The target is a protein-tyrosine-phosphatase from the Meloidogyne incognita group.

Target sequence: MSLEESKLHQLGITHCVDATNIPNTKRFQGIDYLYVPIDDSLNVDVTKYFQGVADFVRGAKQKGGKTVIYCAAGISRAATLTIMTLVINEGLTLREAYYTVVSARPIIAPNLAFWRQMIAWENEKNGKTTVHLLKGMRNFDIMV

Starting nanobody, numbered sequentially along the chain: EVQLVESGGGLVQAGGSLRLSCVASGITSLSFAMAWYRQPPGNERDWVATIVDDRTFYADSVKGRFTVSRDNAKNTLYLQMNSLEPEDTATYYCWDLKRRIWGQGTLVTVSS

Co-folded model of the target and the binder:
């Protein structure tokens, strides 16, 4: 994965969350990195990274910085981490966070295992479930 | 059939205000998640604002100047646009995030 240093500077990015799971990628000077070594597969435990990523993003914001969260395609891994960062840092329900992110990036589609893990996290931490998976569907209906 | 129809666009001088409306027909209520996008001439559609239930979210370029709201009794989504700049010139579209349908668009032209 190659992100050009000039583009990061142009956007004012000071922090990166690298969810590509590509070893030995170049780190640009002046940028703080958090490495999240997950694959976009149904066998990956992503839950253990939610709080650490949220803390990293919040810390960057407190210093006046900006964070980019990325993976190879920006559809599943990066989307999942971004959604949960909003849930944790901004107090959004999972439903609210999903619709916020998909408004800005319509192509996002976390994989089914990541959805199950996000739903389980919300239920465990907040005692509520705001997104329900319908069997055999990749697009989710939000029950009110 | 569900349709979204935007209105309220037009020509306005910089610093002026406009209120856009998006009226839904063929349904009893708007979806809980609605959004506004805009397409500047010769460019791609950009996100402007989203309303999810009672919470609102805005692109940085319009925050503080634009307000999204809705009137469920009228099946109408609104975008109040204040302090308009020439860069706000675009065709504005409403978007139903749950039903995944676009409106037809309404043109806003901001002259200097």
């Amino acid at each position: 994965m190659s992100l050009e240093e000039s583009k990061l500077h142009q956007l004012g990015i000071t922090h990166c969350v690298d969810a590509t799971n590509i070893p030995n990628t170049k780190r640009f000077q002046g940028i703080d990195y958090l490495y999240v070594p997950i694959d976009d597969s149904l066998n990956v435990d992503v839950t253990k990274y939610f709080q650490g990523v949220a803390d990293f993003v919040r810390g960057a914001k407190q210093k006046g910085g900006k964070t980019v969260i990325y993976c190879a395609a920006g559809i599943s891994r990066a989307a999942t981490l971004t959604i949960m960062t909003l849930v944790i840092n901004e107090g959004l329900t999972l439903r609210e966070a999903y619709y916020t992110v998909v408004s800005a990036r319509p192509i996002i589609a976390p994989n089914l295992a990541f959805w199950r893990q996000m739903i389980a996290w919300e239920n465990e931490k907040n005692g509520k479930t705001t997104v329900h998976l319908l069997k055999g569907m990749r697009n989710f209906d939000i029950m009110v | 059939e569900v349709q979204l129809v935007e209105s309220g666009g037009g020509l306005v001088q910089a610093g002026g205000s406009l209120r856009l409306s998006c009226v839904a027909s063929g349904i009893t209520s708007l979806s809980f998640a609605m959004a506004w996008y805009r397409q500047p001439p010769g460019n791609e559609r950009d996100w402007v604002a989203t309303i999810v239930d009672d919470r609102t979210f805005y692109a940085d370029s319009v925050k503080g100047r634009f307000t999204v709201s809705r009137d469920n009794a009228k099946n109408t989504l609104y975008l109040q646009m204040n302090s308009l700049e020439p860069e706000d010139t675009a065709t504005y579209y409403c978007w139903d995030l749950k039903r995944r349908i676009w409106g037809q668009g309404t043109l806003v032209t901001v002259s200097s």

All effects on binding are estimated from modeled structures, and none has been tested experimentally.

Round 1 makes two swaps in the binder's CDR2, T50E/V52T, and predicted binding is reduced. In the starting design, Thr50 hydrogen-bonds to and rests against target Ser103, while Val52 touches target Glu96. The variant has no reliable bound structure. A long, charged glutamate may be a poor substitute for a short hydroxyl beside Ser103, though either swap could be responsible.

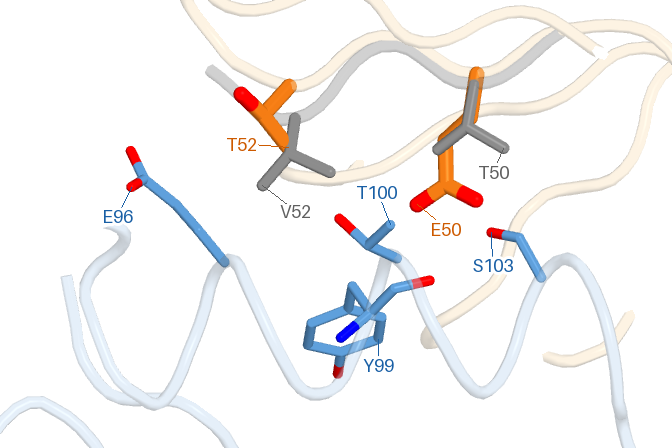
T50E/V52T overlaid on the earlier design's pose, with old side chains in gray, new ones in orange, and target Glu96, Tyr99, Thr100 and Ser103 in blue. Throughout, dashed lines are the polar contacts of just the one model drawn; the text goes by what most predictions agree on, which may be fewer bonds.

Round 2 tries F57Y, which also scores below the starting design. Phe57 in CDR2 lies against target Leu92 and Thr100. Tyrosine adds only a hydroxyl, yet the binder's placement becomes uncertain, suggesting that this patch prefers a ring with a nonpolar tip.

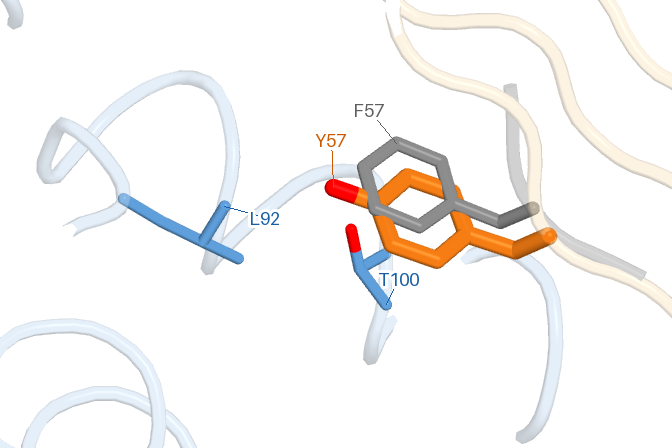
F57Y beside target Leu92 and Thr100.

In round 3, R55E/K98L is predicted to be deleterious. Arg55 in CDR2 touches target Leu92 and forms a salt bridge with Glu96, whereas Lys98 in CDR3 only grazes target Tyr99 and Ile142. The new contacts cannot be assigned with confidence. Putting a negative charge near Glu96 is a plausible cost, but the leucine may contribute too.

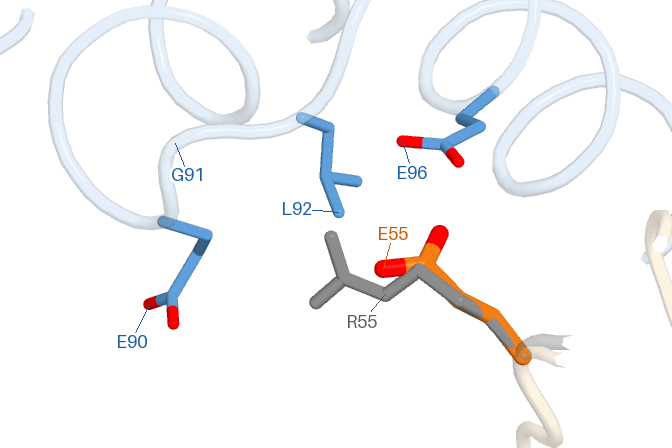
R55E overlaid on the earlier design's pose, with target Glu90, Gly91, Leu92 and Glu96.

Round 4 brings D54E, and predicted binding is improved. The swap lengthens an acidic CDR2 side chain by one carbon. Neither residue makes a lasting contact with the target, so the contacts do not explain the gain. This variant becomes the current lead.

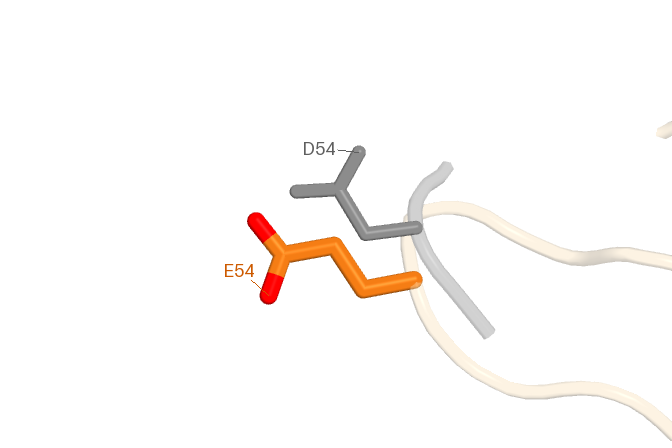
D54E, with no target residue close enough to be drawn.

Round 5 adds D53Y/L97F and is expected to reduce affinity sharply. In the current lead, Asp53 in CDR2 forms a salt bridge with target Arg95 while sitting near the like-charged Glu96, and Leu97 in CDR3 leans on target Tyr99. The swaps remove that charge and introduce two bulky rings, leaving no dependable model of the complex. Crowding is one possible cause.

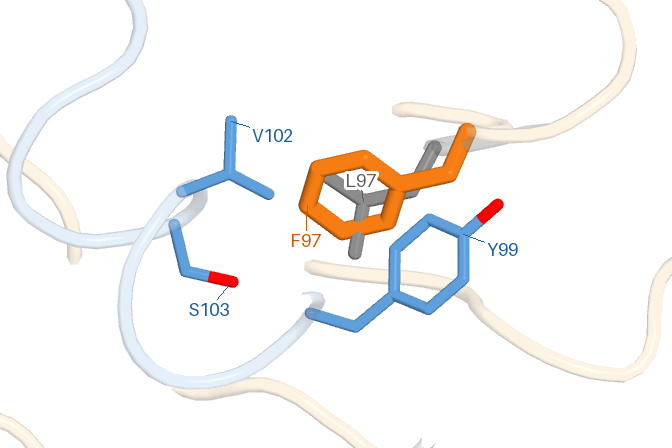
L97F with target Tyr99, Val102 and Ser103.

Round 6, D53E/R55P, scores far below the current lead. There, binder Arg55 hydrogen-bonds to the backbone of target Glu90 and Gly91, touches Leu92 and pairs with Glu96. Proline has neither the charge nor the hydrogen-bond donors for this, and it may bend CDR2, while Glu53 extends the negative charge that lay near target Arg95 and Glu96. How the variant would dock is unclear.

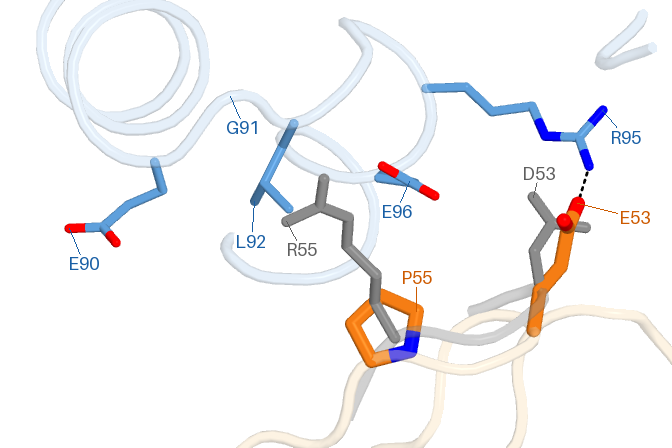
D53E/R55P with target Glu90, Gly91, Leu92, Arg95 and Glu96.

Round 7 tries L97P, which is predicted to be beneficial. Where Leu97 touches target Tyr99, Pro97 meets both Tyr99 and Ser103. Elsewhere, binder Tyr37 gains a hydrogen bond to the backbone of target Ala104, and binder Phe32 and Val52 reach target Glu96 and Thr100, respectively. Some contacts go, including the salt bridge from Asp53 to target Arg95. The compact, rigid proline may let the binder settle differently against the target helix. It joins Glu54 in the current lead.

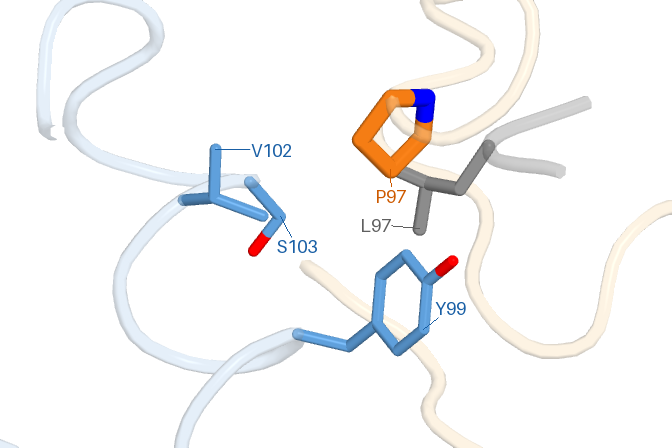
L97P with target Tyr99, Val102 and Ser103.

With D53F/K98M in round 8, predicted binding is greatly reduced. Phe53 trades the aspartate's like-charge encounter with target Glu96 for a packing contact, and Met98 rests on target Tyr99 as the lysine did. Binder Arg55 gains a salt bridge to target Glu90, while Val52 loses touch with Tyr99. These modest changes do not account for so large a drop, although a greasy ring is a poor partner for a carboxylate.

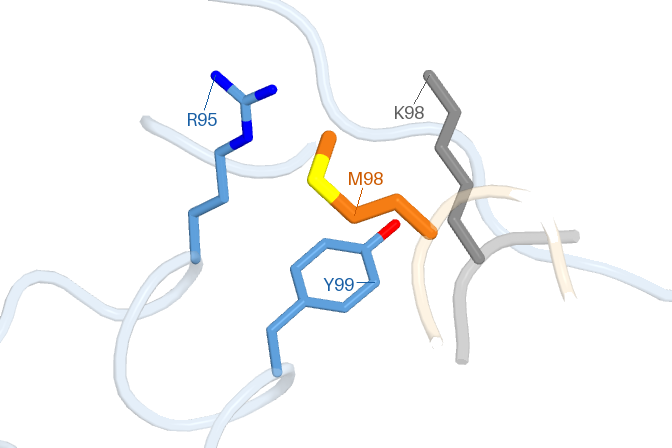
K98M near target Arg95 and Tyr99.

Round 9 combines T50R/P97A and is predicted to be strongly deleterious. Both original residues contact target Ser103, Thr50 through a hydrogen bond, and without them the binder cannot be placed reliably. Arginine may be too long for the threonine's space, and alanine gives up proline's rigidity, but the two effects cannot be separated.

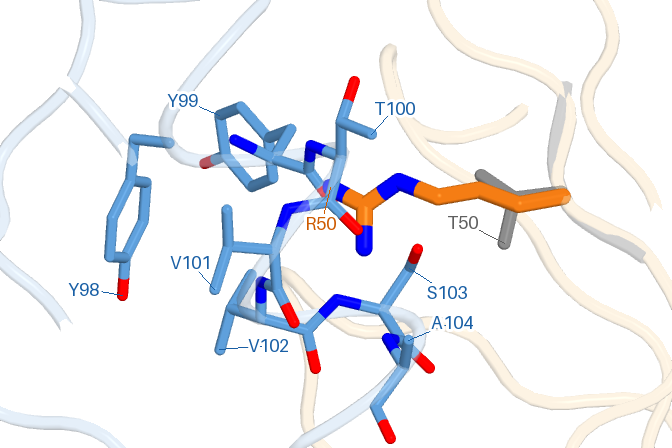
T50R overlaid on the earlier design's pose, with target residues Tyr98 through Ala104.

In round 10, K98W scores far below the current lead. Lys98 lies along target Tyr99, and the tryptophan variant yields no trustworthy bound arrangement. Since this swap comes alone, the loss belongs to position 98, which perhaps cannot accommodate a broad, rigid ring even with an aromatic neighbor on the target.

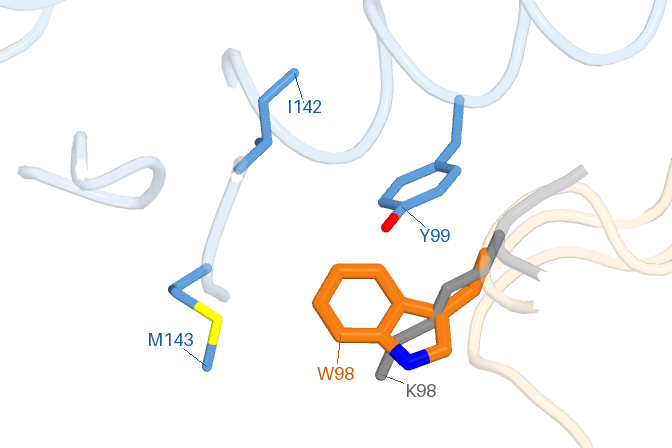
K98W with target Tyr99, Ile142 and Met143.

Round 11 introduces L30I/D53R, which is expected to enhance affinity. Position 30 in CDR1 has no stable target contact before or after. At position 53, reversing the charge turns a repulsion with target Glu96 into a salt bridge, although binder Arg53 and Lys98 now both sit near the positive target Arg95. The new bridge is the likelier source of the gain, but an indirect effect of Ile30 remains possible. Both swaps enter the current lead.

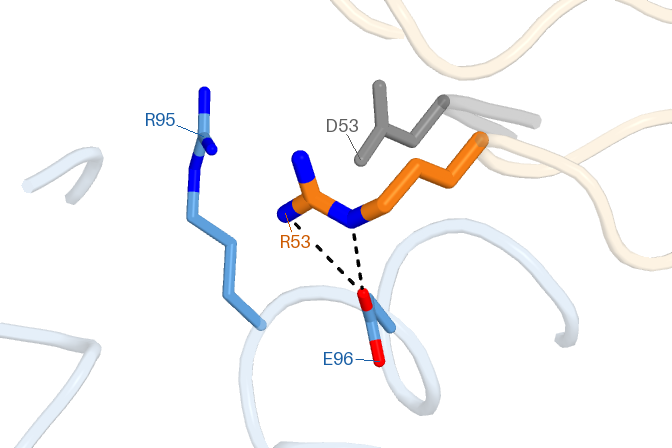
D53R beside target Arg95 and Glu96.

Round 12 changes CDR3 with W95Y/K98V, and predicted binding is improved. Binder Trp95 touches target Ser103 and Pro106, and the smaller Tyr95 keeps only Pro106. Val98 preserves the contact with target Tyr99 while removing the positive charge near Arg95. Relief of that repulsion by a compact side chain may help, though neither swap is tested alone. Both are carried forward.

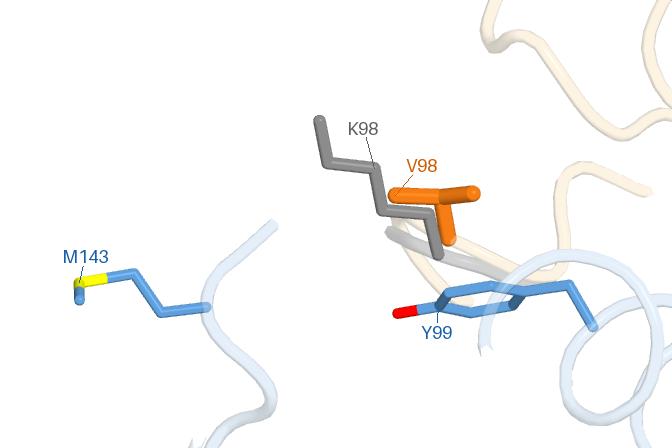
K98V with target Tyr99 and Met143.

A35Y, in round 13, is expected to reduce affinity substantially. Ala35 in CDR1 only brushes target Ser103. The tyrosine presses against that serine and hydrogen-bonds to the backbone of target Tyr99, but binder Tyr37 loses its packing against Ser103 and Ala104 and its hydrogen bond to the Ala104 backbone. The larger residue seems to win its contacts at the expense of a more valuable neighbor.

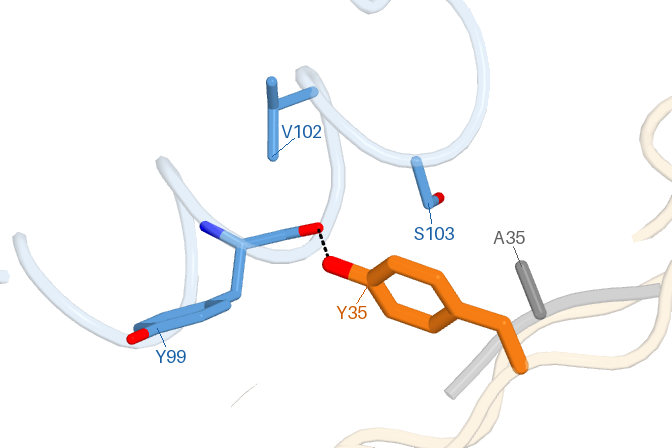
A35Y with target Tyr99, Val102 and Ser103.

Round 14 tests F32N/F57Y, which scores below the current lead. Phe32 in CDR1 spans target Arg95, Glu96 and Tyr99, whereas the small, polar Asn32 holds on to none of them. Tyr57 keeps target Thr100 but loses Leu92. Lost packing at both sites could explain the result, and because F57Y was unfavorable alone in round 2, the share due to Asn32 is uncertain.

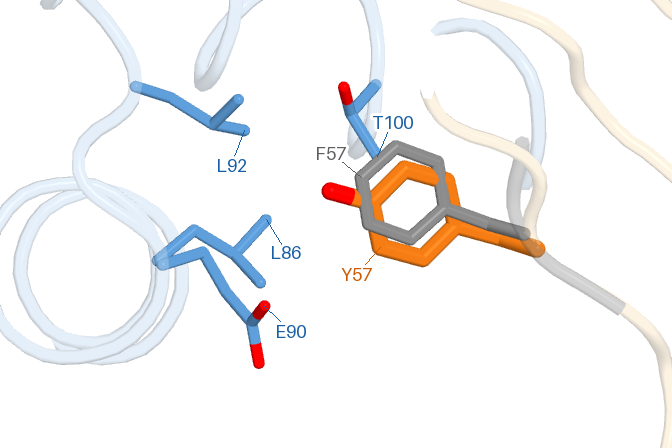
F57Y with target Leu86, Glu90, Leu92 and Thr100.

In round 15, R55H leaves predicted binding essentially unchanged. Histidine stays against target Leu92 but gives up the arginine's salt bridge and backbone hydrogen bond to target Glu90, while binder Arg53 gains packing against target Glu96. The Glu90 interactions therefore appear dispensable, or their loss is offset. The current lead keeps Arg55.

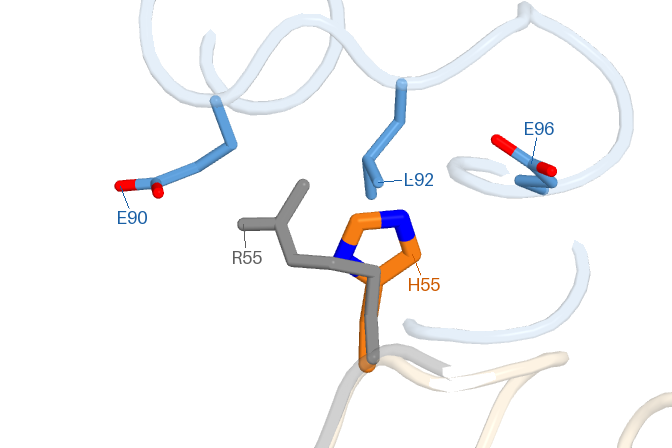
R55H with target Glu90, Leu92 and Glu96.

Round 16, Y95F/R100V, is predicted to be roughly neutral. Phe95 sits on target Pro106 as the tyrosine does, suggesting that the hydroxyl matters little. Arg100 in CDR3 only skims target Tyr98, so little is lost when Val100 makes no persistent contact. Neither swap is kept.

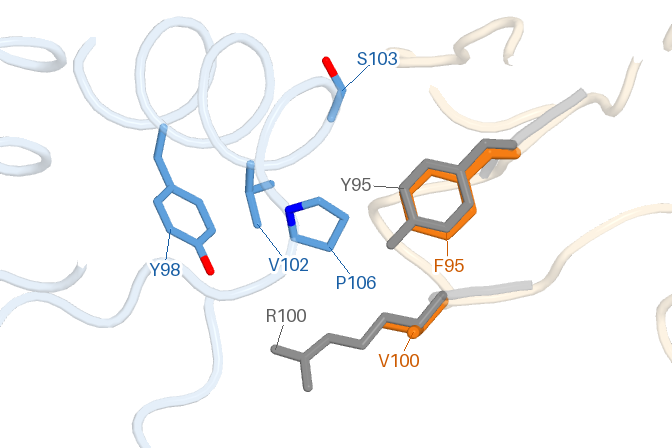
Y95F/R100V with target Tyr98, Val102, Ser103 and Pro106.

The best design overall is the one from round 12. It carries L30I/D53R/D54E/W95Y/L97P/K98V, scores far above the starting nanobody and has a confidently modeled interface.

Final sequence: EVQLVESGGGLVQAGGSLRLSCVASGITSISFAMAWYRQPPGNERDWVATIVRERTFYADSVKGRFTVSRDNAKNTLYLQMNSLEPEDTATYYCYDPVRRIWGQGTLVTVSS

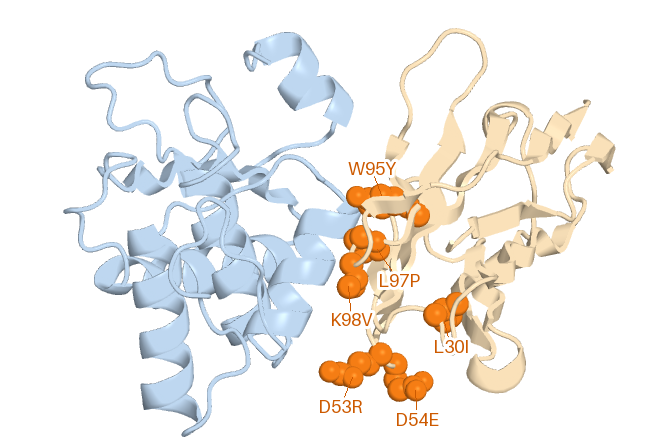
The whole final complex, with the target in pale blue, the binder in pale orange and the side chains that differ from the start as orange spheres.

The predictions favor a binder that fits closely along the target's helical face from Arg95 to Ala104. At one end, binder Thr50 hydrogen-bonds to target Ser103, framework Tyr37 bonds to the backbone of Ser103 and Ala104, and framework Trp47 rests on Ala104. Other aromatic rings supply packing: Phe32 against target Arg95, Glu96 and Tyr99, Phe57 against target Leu92 and Thr100, and tyrosine or phenylalanine at binder position 95 against target Pro106. Compact residues suit the nearby stretch of CDR3, with proline at 97 beside target Ser103 and valine at 98 on target Tyr99.

For charge, the favored arrangement puts arginine at binder position 53 opposite target Glu96 and leaves position 98 neutral, while framework Asp60 pairs with target Lys66. Binder position 55 accepts arginine or histidine against target Leu92, and glutamate is preferred to aspartate at 54 for reasons the contacts do not reveal.

The clearest things to avoid, each predicted to be harmful alone, are tyrosine at binder position 35 or 57 and tryptophan at 98. Long charged residues at 50, aromatics at 53, glutamate or proline at 55 and asparagine at 32 also look unfavorable, though that evidence comes only from paired swaps.